User: The target is a SWIM-type domain-containing protein from Eubacteriales: MKTSKYLKIDQNLHHSKWHYVRIRKNRGPKDLYVLCTCPHSQNLFEIITCDQLTCKHEESYALGLSKDKTWLIDYVVELIDGIYNTKTLTYEMLEAK

The starting binder is a nanobody: EVQLVESGGGLVQPGRSLTLSCAASGFTFSSPRDGWYRQAPGKQRELVAAIYRDRAKYADSVKGRFTISRDNAKNSIYLQMNSLRPEDTALYYCAALFYSGSQLALYWGQGTQVTVSS

How does it sit on the target?

Reply: With each chain numbered sequentially, the binder's CDR3 pairs backbone to backbone with the target strand spanning Leu44 to Ile48. CDR1 and CDR2 meet the target helix carrying Ile73, Asp74, Val77 and Asp81, and framework residues cover its end around Tyr84. All structures and outcomes here come from computation, not from experiment.

User: What does S102Y do?

Reply: Binder Ser102 hydrogen-bonds to target Glu46 and the Ile47 backbone. The mutant performs about the same in silico, so serine stays. Tyrosine keeps the backbone bond and reaches target Ile48 and Gln52, perhaps just offsetting the lost Glu46 hydrogen bond.

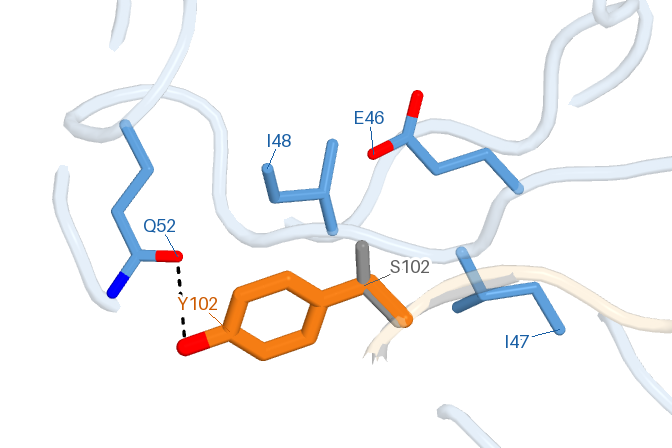
S102Y, with the old side chain gray, the new one orange, and target Glu46, Ile47, Ile48 and Gln52 blue. Throughout, dashed lines are the polar contacts of just the one model drawn; a bond that most other predictions lack is treated as absent in the text.

User: And Y52K, Q103N and L104I together?

Reply: Binder Tyr52 lies against target Ile73, Asp74 and Val77; Gln103 meets target Cys38, Ser41, Asn43 and Glu46; Leu104 nestles among target Phe45, Ile47 and Val76. The calculation strongly disfavors this mutant. Ile104 keeps the same partners, but Lys52 has only a salt bridge to Asp74, and Asn103 touches only Asn43. Lost packing is a likely cause.

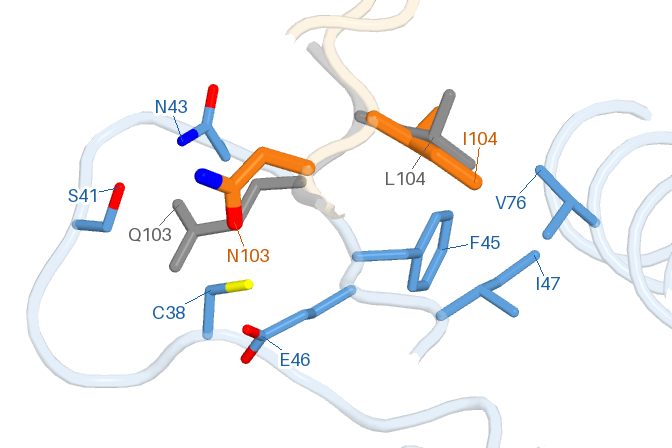
L104I and Q103N beside target Asn43, Phe45, Ile47 and Val76.

User: What about L106Q?

Reply: Binder Leu106 rests on target Tyr84. The mutant outperforms the start in silico and becomes the best design so far. Glutamine touches the same ring, so the contacts do not explain the gain.

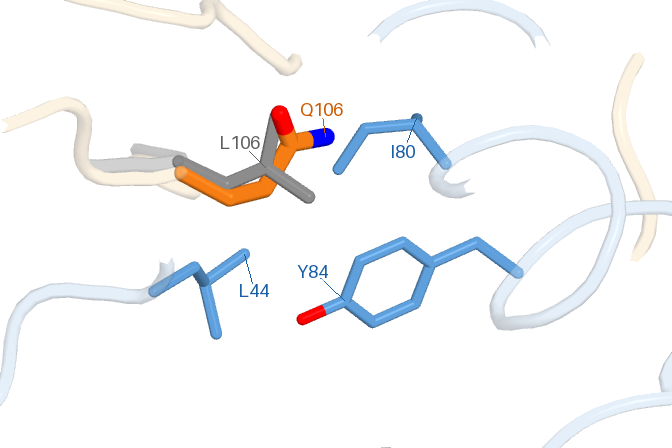
L106Q near target Leu44, Ile80 and Tyr84.

User: How do K57T, S102G and Q106Y fare?

Reply: Binder Lys57 forms a salt bridge with target Asp81, Ser102 holds the target strand, and Gln106 meets target Tyr84. This mutant underperforms badly in silico, with no reliable pose. Removing a charge pair and loosening CDR3 with glycine could both contribute.

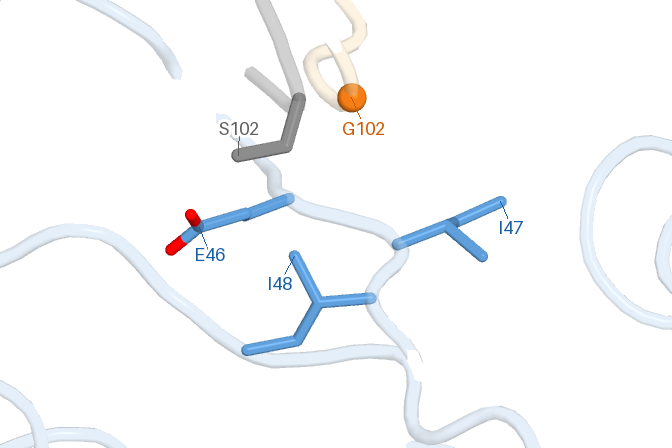
S102G beside target Glu46, Ile47 and Ile48.

User: What happens with R33H and Q103N?

Reply: Binder Arg33 lies across target Val77 and Ile80 and pairs with Asp81, while Gln103 hydrogen-bonds to target Ser41 and Asn43. The pair is heavily disfavored by the calculation. His33 retains only Val77, and Asn103 only target Glu46, suggesting that both fall short of their former partners.

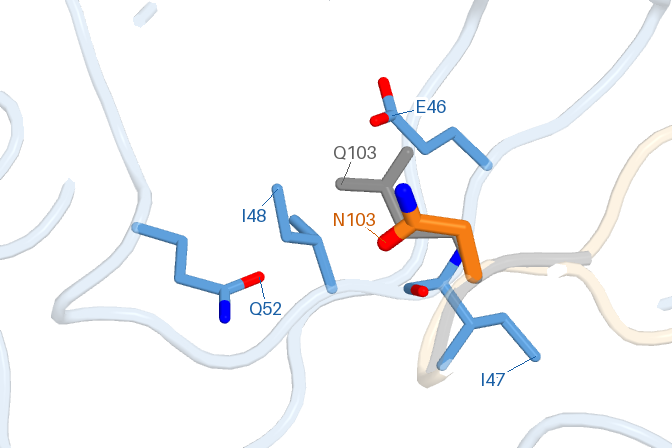
Q103N, with the old binder laid onto the new pose, near target Glu46, Ile47 and Ile48.

User: And L97V, S102K and L104I?

Reply: Binder Leu97 touches target Ile80, while Ser102 and Leu104 pair with the target strand. The mutant falls far behind in silico. No dependable pose emerges, so contacts cannot identify the cause.

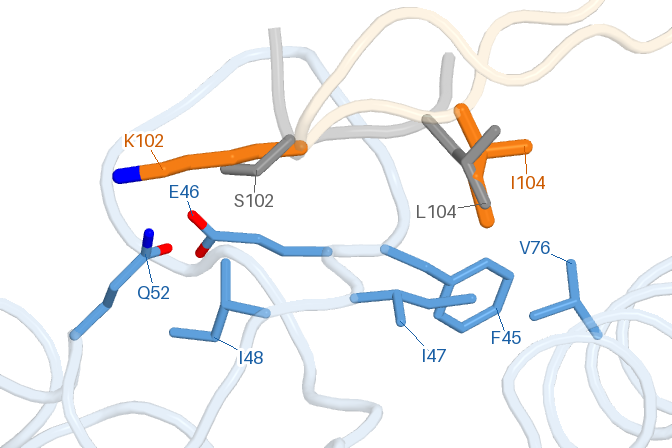
L104I and S102K near target Phe45, Glu46, Ile47 and Val76.

User: What about Y52F, Y99M and S100G?

Reply: Binder Tyr52 hydrogen-bonds to target Asp74, Tyr99 grazes target Ile47, Lys69 and Ile73, and Ser100 brushes target Asn43. The calculation disfavors this set by a wide margin. Met99 settles against Ile47 and Lys69, but Phe52 and Gly100 make no lasting contact. The Tyr52 hydroxyl may help hold its ring against the helix.

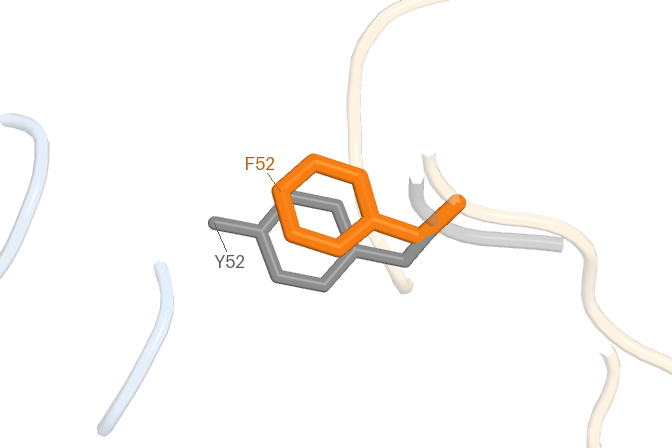
Y52F, with the old binder laid onto the new pose and no target residue close enough to draw.

User: What do Q103L, A105S and Q106L do?

Reply: Binder Gln103 and Ala105 both touch target Asn43, and Gln106 sits on target Tyr84. In silico, the mutant greatly underperforms. Ser105 gains a hydrogen bond to Asn43 and Leu106 adds target Ile80, but Leu103 loses target Cys38 and glutamine's hydrogen bonds. That loss and the reversal of L106Q may both matter.

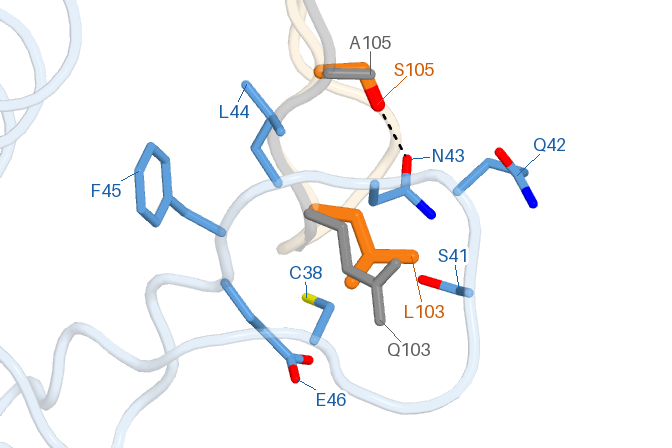
Q103L and A105S beside target Cys38, Ser41, Asn43 and Glu46.

User: And T28D with L104F?

Reply: Binder Thr28 has no stable target contact, while Leu104 occupies the patch of target Phe45, Ile47 and Val76. The calculation favors this mutant, making it the best design so far. Asp28 stays out of contact, Phe104 keeps leucine's partners and backbone bonds, and binder Tyr99 gains a hydrogen bond to target Lys69. The ring plausibly fills the hydrophobic patch better, though neither substitution is tested alone.

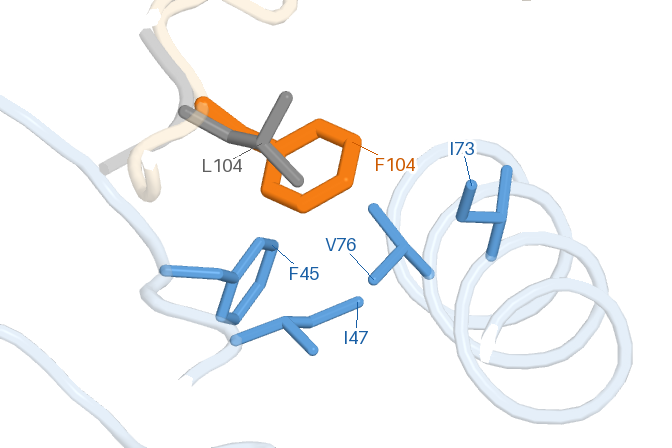
L104F among target Phe45, Ile47, Ile73 and Val76.

User: How about Y99H and A105V?

Reply: Binder Tyr99 now contacts target Lys69 and Ile73, and Ala105 touches target Asn43. The mutant is strongly disfavored by the calculation. Val105 still meets Asn43, but His99 only skims its partners and loses the hydrogen bond, possibly because it is shorter.

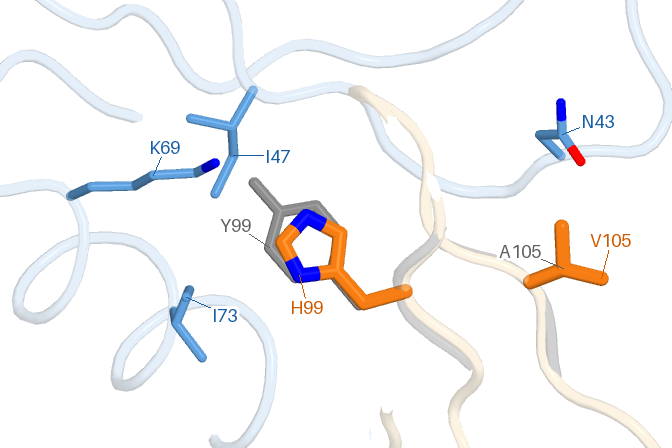
Y99H and A105V near target Asn43, Lys69 and Ile73.

User: What happens with R53Q and F104W?

Reply: Binder Arg53 forms a salt bridge with target Asp74, and Phe104 sits in the hydrophobic patch. This pair underperforms severely in silico. Gln53 loses the bridge, and Trp104 trades target Val76 for Ile73, which suggests that the larger ring sits differently.

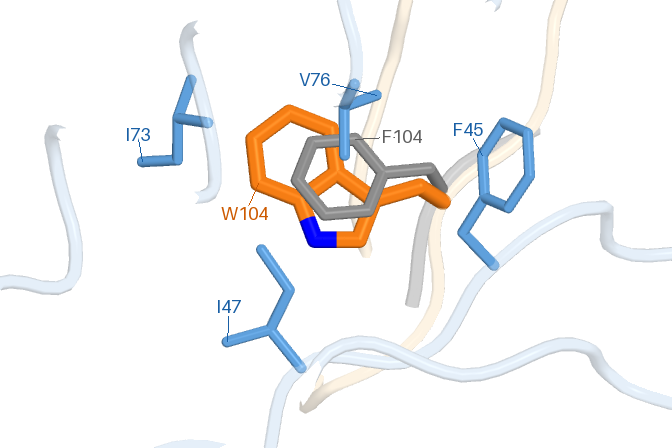
F104W among target Phe45, Ile47, Ile73 and Val76.

User: And P32Q with L97Y?

Reply: Binder Pro32 leans on target Ile73, and Leu97 on target Ile80. The calculation sharply disfavors the mutant and gives no trustworthy pose. Tyrosine might crowd the helix, but that is conjecture.

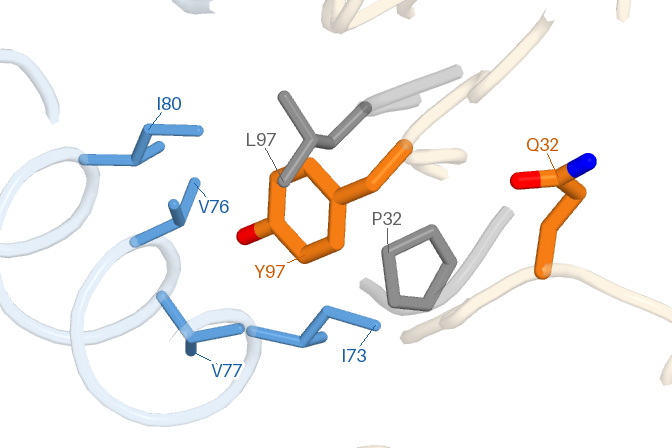
L97Y and P32Q near target Ile73, Val76, Val77 and Ile80.

User: What about P32I, R33Y and Q103F?

Reply: Binder Pro32 touches target Ile73, Arg33 spans target Val77, Ile80 and Asp81, and Gln103 meets target Asn43 and Glu46. The mutant outperforms in silico, so all three substitutions carry forward. Ile32 only grazes Ile73. Tyr33 covers arginine's partners, with a hydrogen bond replacing the salt bridge, and Phe103 lies against target Cys38, Asn43 and Glu46. Broad aromatic packing may explain the gain, but the credit cannot be divided.

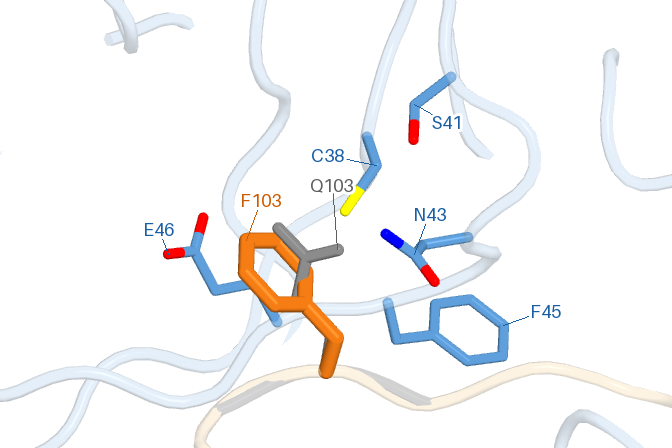
Q103F beside target Cys38, Asn43 and Glu46.

User: How do Y52H, S102T and F103V fare?

Reply: Binder Tyr52 covers target Ile73, Asp74 and Val77, Ser102 bonds to the target Ile47 backbone, and Phe103 reaches target Cys38. This mutant underperforms the best design so far in silico. Thr102 adds contacts with target Glu46 and Ile48, but His52 keeps only Val77 and Val103 loses Cys38. Those losses probably outweigh the additions.

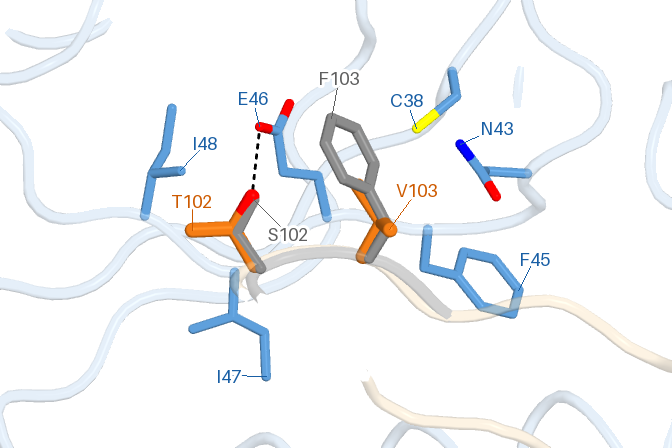
S102T and F103V near target Cys38, Asn43, Glu46 and Ile48.

User: What does R53Q do alone?

Reply: Binder Arg53 pairs with target Asp74. The calculation finds little difference, and arginine stays. Gln53 has no lasting contact, so this salt bridge seems dispensable. That points to tryptophan as the likelier problem when R53Q accompanies F104W, although the surrounding design differs.

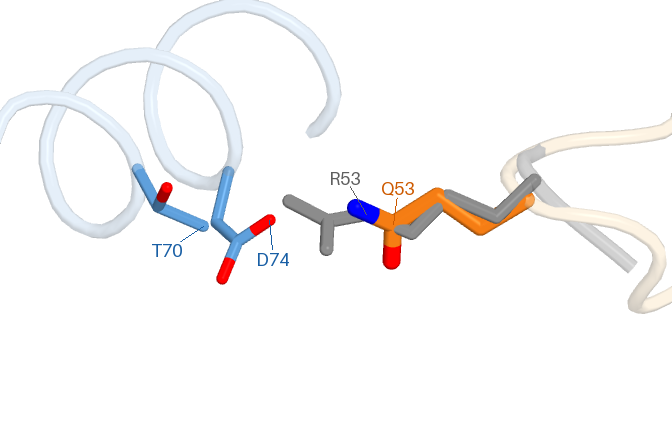
R53Q near target Thr70 and Asp74.

User: And F104M?

Reply: Binder Phe104 presses against target Phe45, Ile47 and Val76. The substitution is disfavored by the calculation, so phenylalanine stays. Methionine keeps the same partners and backbone bonds, which suggests that a rigid ring fits here better than a flexible chain.

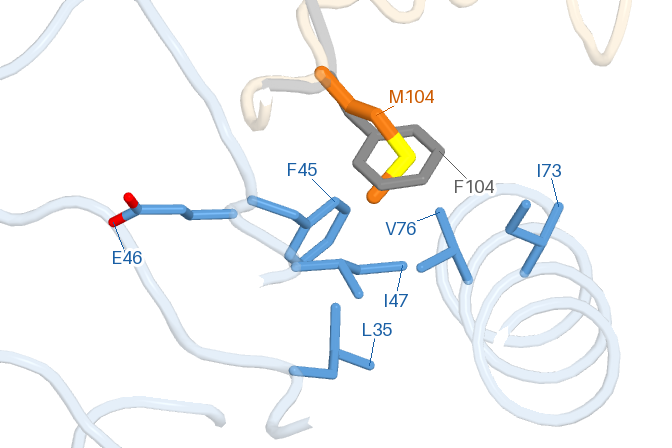
F104M among target Phe45, Ile47, Ile73 and Val76.

User: Which design is best overall?

Reply: It carries T28D, P32I, R33Y, Q103F, L104F and L106Q: EVQLVESGGGLVQPGRSLTLSCAASGFDFSSIYDGWYRQAPGKQRELVAAIYRDRAKYADSVKGRFTISRDNAKNSIYLQMNSLRPEDTALYYCAALFYSGSFFAQYWGQGTQVTVSS

It far outperforms the start in silico, and its interface is predicted with confidence.

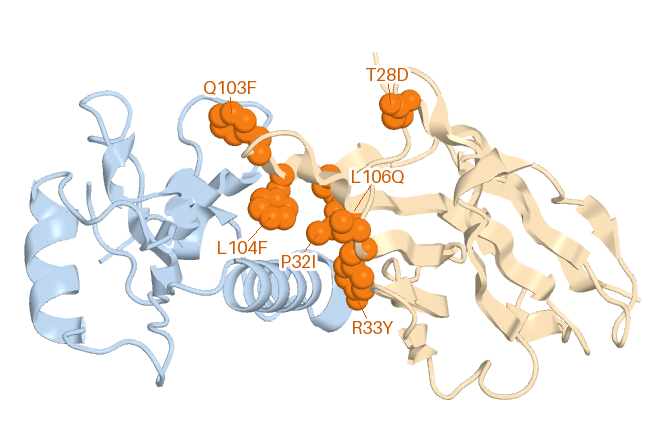
The final complex, with the target pale blue, the binder pale orange and side chains that differ from the start as orange spheres.

User: What does this target want from a binder?

Reply: The predictions favor a CDR3 that pairs with the target strand through binder positions 102 and 104. Phenylalanine suits 104, facing target Phe45, Ile47 and Val76, and glutamine is preferred to leucine at 106, where it joins binder Tyr37 and Trp108 around target Tyr84.

With less certainty, since the evidence comes from combined substitutions, they favor binder Phe103 reaching target Cys38, and tyrosines at 33 and 52 that cover the helix while hydrogen-bonding to target Asp81 and Asp74. They also support keeping binder Lys57, Leu97 and Tyr99, whereas 53 tolerates glutamine and 102 tolerates tyrosine.

They disfavor methionine at 104, probably tryptophan too, and combinations that put isoleucine there, smaller side chains at 103, or lysine, phenylalanine or histidine at 52. An added contact is not enough to improve predicted binding; how the side chain fits appears to matter more.